# Fitting a minibinder to chorismate mutase

The surface this binder covers on chorismate mutase from Actinomycetes consists of a loop and an adjoining helical face, where arginines lie among nonpolar side chains. The binder is a 94-residue miniprotein that lays its third helix across this patch.

Target sequence: MNATVDGDRPQAEQTSPEQAAATIDDFRGEIDHLDAEILRLIKRRAEISRQIGQARMAAGGPRIVYNREMDVLARYRELGPEGRELAMILLRLGRGRLGH

Starting binder sequence: SENELELSEEDFKRLLELADILISNMKPDDKKHFEKILASVKTGDQLLVLMSALETNAEDDGNMNEENRKAIAEAKGILSRAMKEQIIKAALKQ

Predicted structure:
Amino acid sequence: MNATVDGDRPQAEQTSPEQAAATIDDFRGEIDHLDAEILRLIKRRAEISRQIGQARMAAGGPRIVYNREMDVLARYRELGPEGRELAMILLRLGRGRLGH
Amino acid sequence: SENELELSEEDFKRLLELADILISNMKPDDKKHFEKILASVKTGDQLLVLMSALETNAEDDGNMNEENRKAIAEAKGILSRAMKEQIIKAALKQ
């Protein structure tokens, strides 16, 4: 008798459909929390950036400091090409949208 | 670096010309300031940030004449296409 049952159960990630759904729910809860914090931080960053620009103009300097904005862009390059776009959005939010 | 904005030589030269147009229409102190920045530009990311700053400066001055609006629109078109192409290229490589 040579019936051999090889454990061809790869690596058991105890993954019933119900367990997978529960894991997804847990991660989504964490993502929802992270999104709330990200939004809060973006709003705070935009507010502070606008205040800095206003203070700089009141002191007779430029509203936008080019070298400072290059430093910001460099920080976000870590996220790849999308990071460049994200950085430019954040910089624009910090300048405000008034324009006129 | 691998995440630097890639611009063709033609697009880079055109963006420099468009920046020069925007700077030429500025008040003397601003003109002097941005001319120094423009002279130091060597990369696509530097151009991207400079053009964004030039647009904001034009808007803040409240003097968005037709020449400036056209230059900004053309520069935005060039930069937007370059950024989108690079994102698509990165996604296809995986």

The target's loop runs from Pro62 to Val65, and its helices present Tyr66, Met70, Leu73 and Met88 alongside Arg77, Arg84 and Arg95. Besides helix 3, the binder uses its N-terminal loop and parts of helices 2 and 4.

All structures and binding effects described here are computed predictions, not measurements. Each variant makes one mutation in the template, meaning the best design so far.

## Helices 3 and 4 along the target

Would the E59Q variant be a stronger or a weaker candidate for binding the target? Neither; it is predicted to be equivalent. The binder's Glu59, in helix 3, only grazes target His100, and glutamine finds no lasting partner. The charge seems to matter little, and the starting design remains the template.

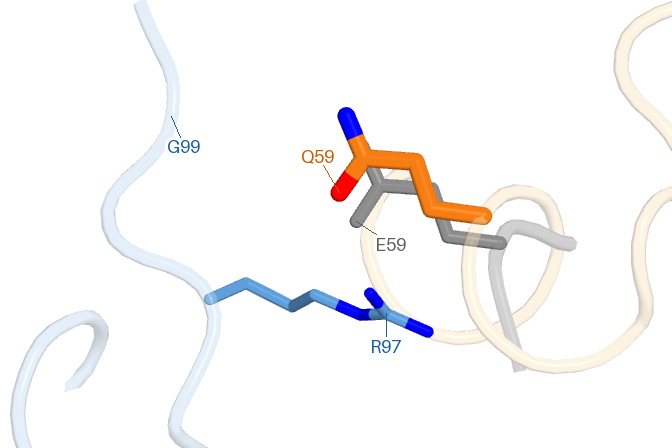
E59Q near target Arg97 and Gly99, with the old side chain in gray, the new one in orange and target residues in blue. In every panel, a dashed line is a polar contact in that particular model; some don't hold up in repeat predictions, and the text doesn't count them.

Does Q86R impair binding? No; predicted binding is left intact. Both glutamine and arginine at this helix 4 position merely brush target Pro81 and Arg84. Elsewhere, binder His33 settles against target Pro62 and binder Gln46 against target Tyr66, without evident benefit. The mutation is not kept.

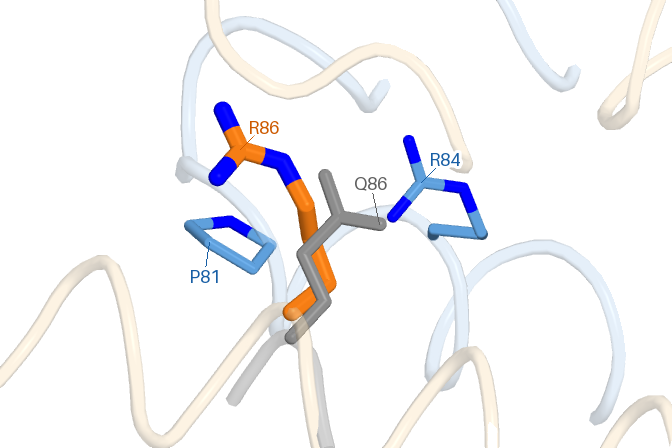
Q86R beside target Pro81 and Arg84.

Does D45K render the binder less effective? Yes, far less effective in the prediction. The binder's Asp45, in helix 3, rests against target Leu73 and forms salt bridges with target Arg77 and Arg84. The lysine variant cannot be placed reliably on the target, so its contacts are unknown. A reasonable inference is that reversing the charge turns attraction to these arginines into repulsion. Aspartate stays.

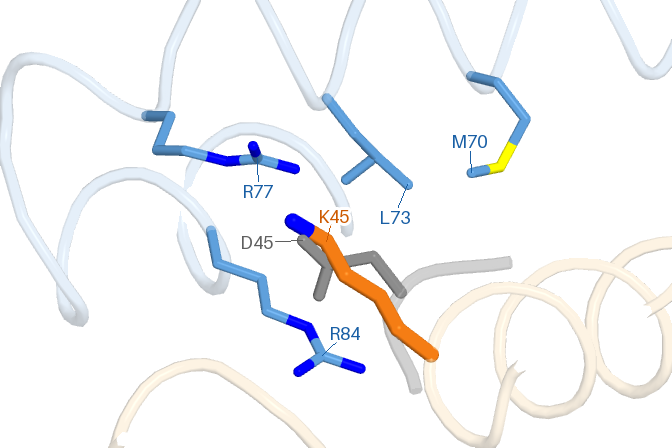
D45K among target Met70, Leu73, Arg77 and Arg84.

## Around the target's loop and Tyr66

Should the L50F variant be considered a downgrade from the template? No, it is modelled as essentially a lateral move. The binder's Leu50 hardly reaches target Tyr66, whereas phenylalanine lies against it. Aromatic rings often pair well, but this added contact brings no clear advantage, so leucine is retained.

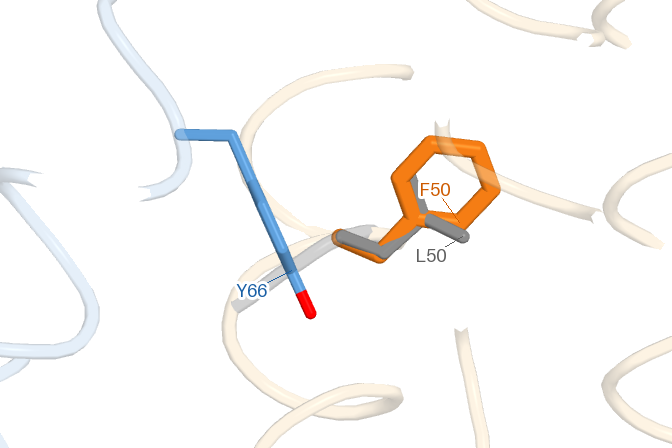
L50F next to target Tyr66.

How does predicted affinity change with H33Y? It rises, and this variant becomes the template. The binder's His33, in helix 2, has no steady contact with the target. Tyrosine leans on target Pro62 and hydrogen-bonds to the backbone of target Ile64 and Tyr66. Its longer reach probably explains the gain, with a ring to cover the proline and a hydroxyl that can both donate and accept hydrogen bonds.

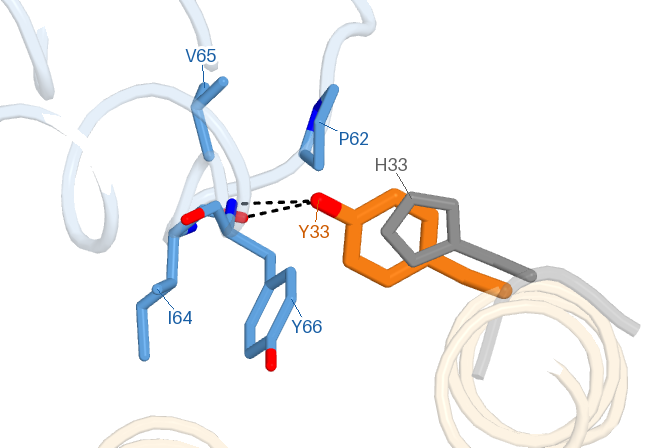
H33Y with target Pro62, Ile64, Val65 and Tyr66.

Assuming the N57I variant were built, would it beat the template at binding? Most likely yes, according to the prediction. The binder's Asn57, in helix 3, has no stable partner, while isoleucine nestles against target Arg63 and Ile64. A nonpolar side chain plausibly suits both that isoleucine and the hydrocarbon stem of the arginine. The template now carries H33Y+N57I.

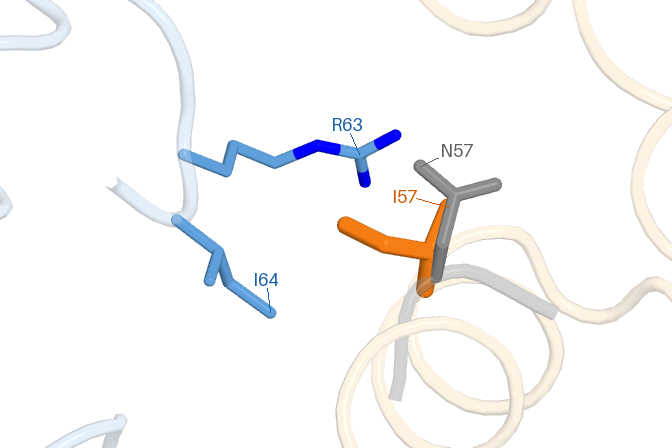
N57I beside target Arg63 and Ile64.

## The arginines bordering the site

Would D60Q make a stronger or a weaker candidate? Neither, as far as the computation can tell. The binder's Asp60 forms a salt bridge with target Arg63. Glutamine gives this up, instead hydrogen-bonding to the backbone of target Gly96 and Leu98 and resting on target Arg97 and Leu98. Binder Gln86 also gains a hydrogen bond to target Arg84. The exchange appears to balance out, and the template is unchanged.

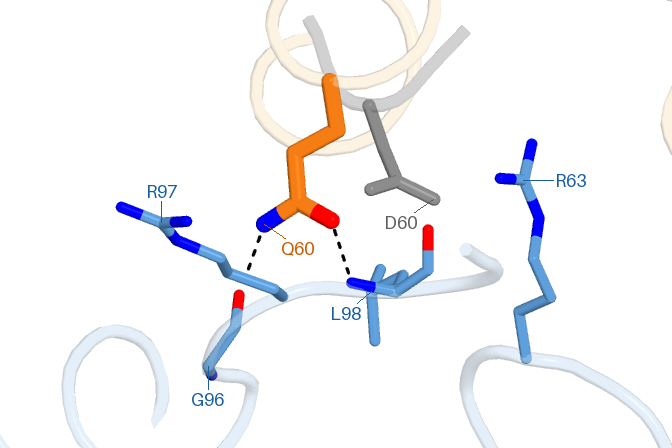
D60Q with target Arg63, Gly96, Arg97 and Leu98.

Does N3F impair binding to the target? No; binding is expected to hold. The binder's Asn3, in the N-terminal loop, hydrogen-bonds to the backbone of target Arg77. Phenylalanine trades that bond for contact with target Gly80 and Pro81, while its own backbone still bonds to target Arg84. The link from binder Gln86 to that arginine appears again. With no net gain, asparagine stays.

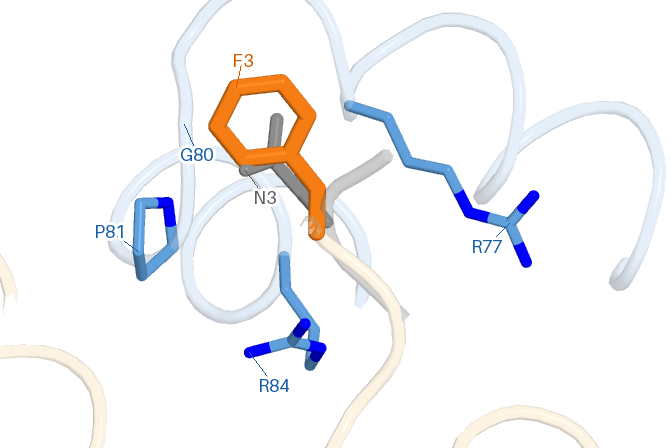
N3F near target Arg77, Gly80, Pro81 and Arg84.

Does S52D make the binder less effective? No; it is predicted to be equally effective. The binder's Ser52, in helix 3, hydrogen-bonds to target Arg95 through both side chain and backbone. Aspartate keeps the backbone bond, forms salt bridges with target Arg92 and Arg95, and sits against target Met88 and Arg92. Binder Gln86 again reaches target Arg84. The cost of stripping water from a carboxylate may offset these additions, and the mutation is not adopted.

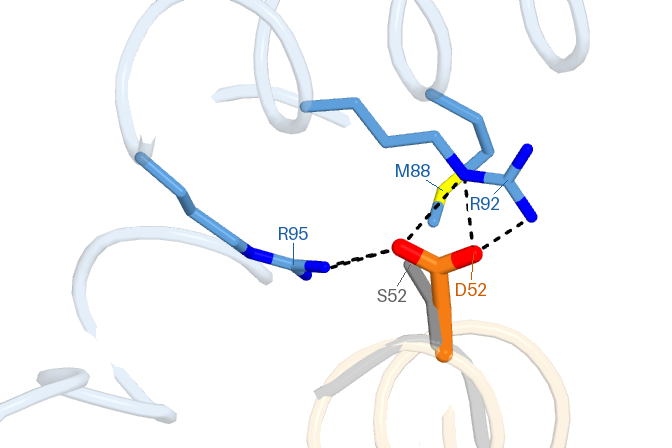
S52D with target Met88, Arg92 and Arg95.

## On and off the contact face of helices 3 and 4

Is the L54A variant a downgrade from the template? No, its predicted binding is about level. Neither leucine nor alanine at binder position 54 engages the target steadily, which may be why shortening it is tolerated. Binder Asn3 picks up contact with target Arg77, and binder Asp60 bonds to the backbone of target Leu98, but the template stands.

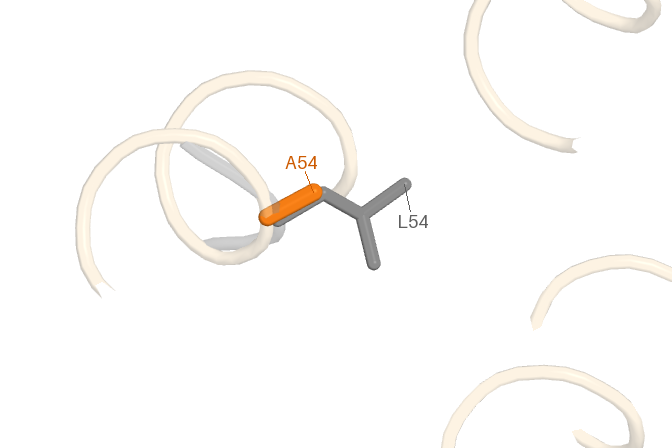
L54A, with no target residue near enough to be drawn.

What happens to predicted affinity with K76M? It holds steady. The binder's Lys76, in helix 4, has no persistent contact with the target, and neither does methionine. Removing a charge that the interface does not use appears to be neutral here, and lysine is kept.

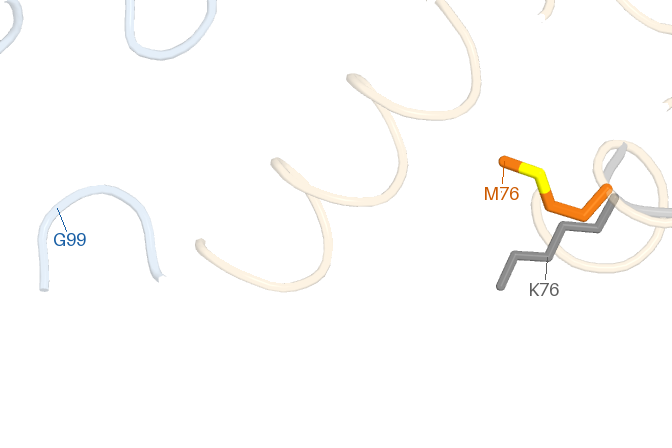
K76M with target Gly99.

If the Q46L variant were built, would it outdo the template? Probably not; it is predicted to fall far short and is discarded. The binder's Gln46 lies against target Met70 and hydrogen-bonds through its backbone to target Tyr66. Leucine preserves both interactions and adds packing against that tyrosine, while binder Gln86 bonds to target Arg84. These contacts do not explain so large a loss.

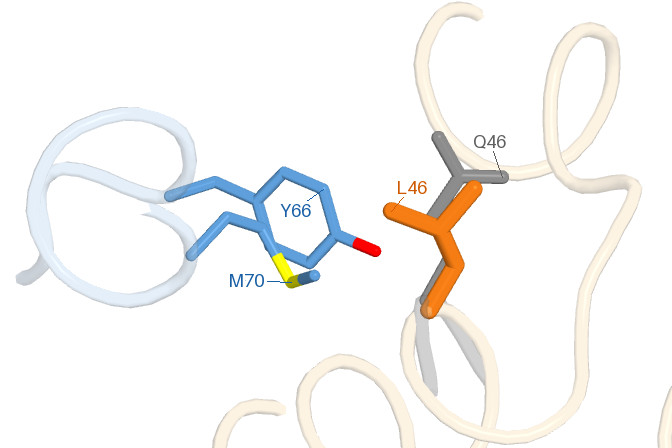
Q46L beside target Tyr66 and Met70.

Would E55P give a stronger or a weaker candidate? Weaker, the prediction suggests, so glutamate stays. Neither residue at binder position 55 holds a contact with the target, and binder Val49 even gains one with target Glu69. The likely cause lies within the binder: proline lacks the backbone hydrogen that a helix needs, and it could distort helix 3, which carries much of the interface.

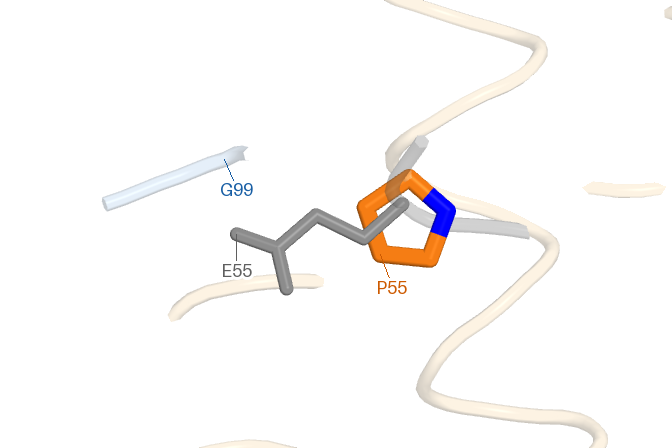
E55P with target Gly99.

Does Q46M impair binding? No; modelled binding is preserved, though the mutation is not carried forward. Like glutamine, methionine touches target Met70 and keeps the backbone bond to target Tyr66. Binder Gln86 bonds to target Arg84 here too. Glutamine and methionine are similar in length and flexibility, whereas leucine branches nearer the backbone, so shape may matter more than polarity at binder position 46.

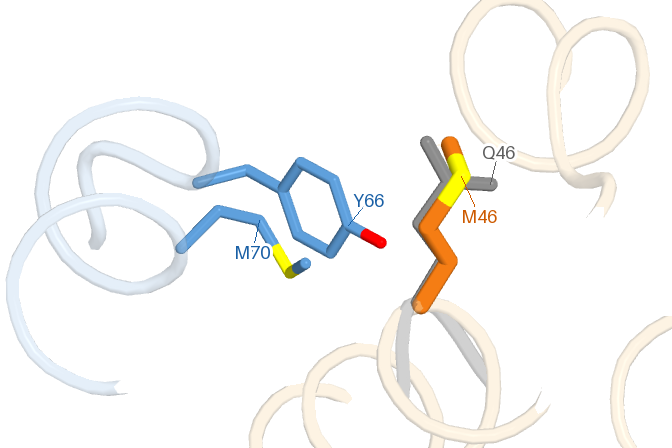
Q46M beside target Tyr66 and Met70.

## The binder's N-terminal loop

Does N3R leave the binder less effective? No; it is computed to be just as effective. Arginine loses the asparagine's hydrogen bond to the backbone of target Arg77 and finds no replacement, while the bond from its own backbone to target Arg84 survives. The side-chain bond therefore seems dispensable. The template does not change.

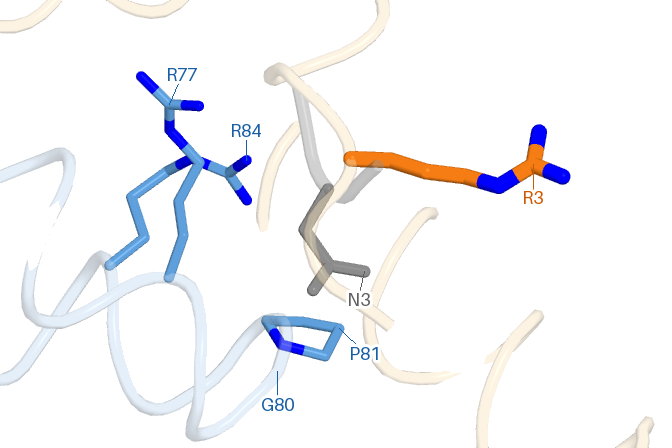
N3R near target Arg77, Gly80, Pro81 and Arg84.

Should N3V count as a downgrade? No, it is a sideways step in predicted binding and is not adopted. Valine likewise keeps only the backbone bond to target Arg84, which binder Gln86 also engages. Since aromatic, charged and branched replacements all fare alike, whatever binder position 3 contributes probably comes from its backbone.

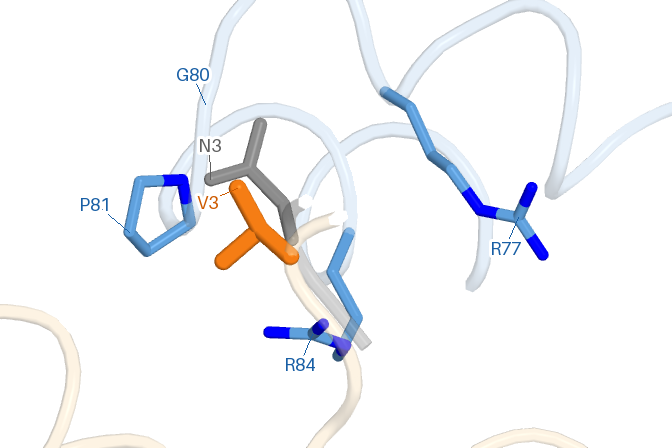
N3V near target Arg77, Gly80, Pro81 and Arg84.

## Helix 3 between the target's loop and Arg95

How does predicted affinity respond to I57Y? It stays about the same, and isoleucine remains. Tyrosine covers target Arg63 and Ile64 as isoleucine does, and adds hydrogen bonds to their backbone. The packing that both provide, and that the original asparagine lacks, seems to be what counts. The extra bonds may only replace bonds to water.

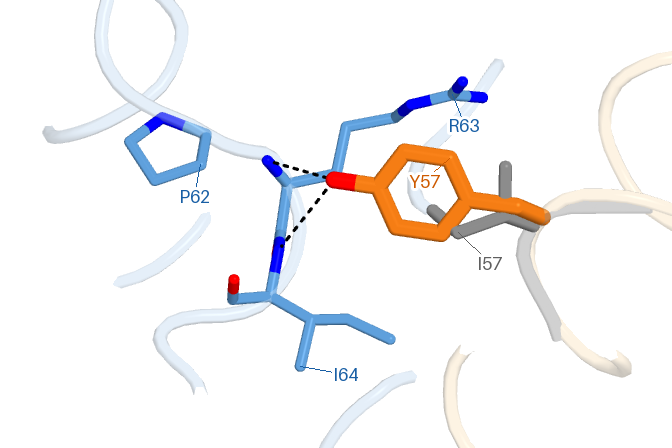
I57Y with target Pro62, Arg63 and Ile64.

Were the S52E variant built, would it beat the template? Probably not; it is expected to fall short. Glutamate touches target Met88 and forms a salt bridge with target Arg92, but loses the serine's hydrogen bonds to target Arg95. Serine and aspartate both hold Arg95, so glutamate may be too long to do so. The bond from binder Gln86 to target Arg84 recurs, but it accompanies neutral and weaker variants alike and explains little. Serine stays.

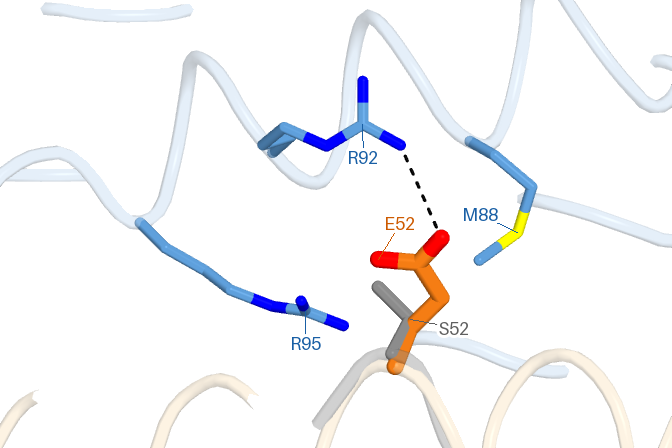
S52E with target Met88, Arg92 and Arg95.

## The interface as a whole

The best design is H33Y+N57I. It is predicted to bind far better than the starting design, and its interface is modelled with confidence.

Final binder sequence: SENELELSEEDFKRLLELADILISNMKPDDKKYFEKILASVKTGDQLLVLMSALETIAEDDGNMNEENRKAIAEAKGILSRAMKEQIIKAALKQ

Both mutations give a previously unengaged position a hold on the target's loop. In this complex, binder Asp30 and Asp61 also join Asp60 in salt bridges with target Arg63, although no variant isolates what those new bridges add.

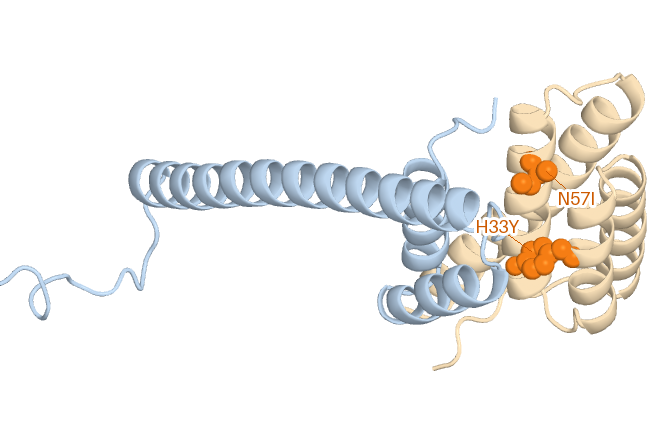
The whole final complex, with the target in pale blue, the binder in pale orange and the side chains changed by H33Y+N57I as orange spheres.

What, then, does this target want from a binder? At the target's loop, the predictions favor tyrosine at binder position 33, to cover Pro62 and bond to the nearby backbone. They also favor isoleucine or tyrosine at binder position 57, to lie against target Arg63 and Ile64.

On the helical face, they favor aspartate at binder position 45, paired with target Arg77 and Arg84. Binder position 46 does best with glutamine or methionine against target Met70, and position 52 with a short polar residue, serine or aspartate, that keeps hold of target Arg95.

The predictions disfavor lysine at binder position 45 and leucine at 46 most strongly, followed by glutamate at 52 and proline at 55. Binder positions 3, 50, 54, 59, 60, 76 and 86 tolerate the replacements tried without gaining from them, so an added contact alone is no reason to expect tighter binding.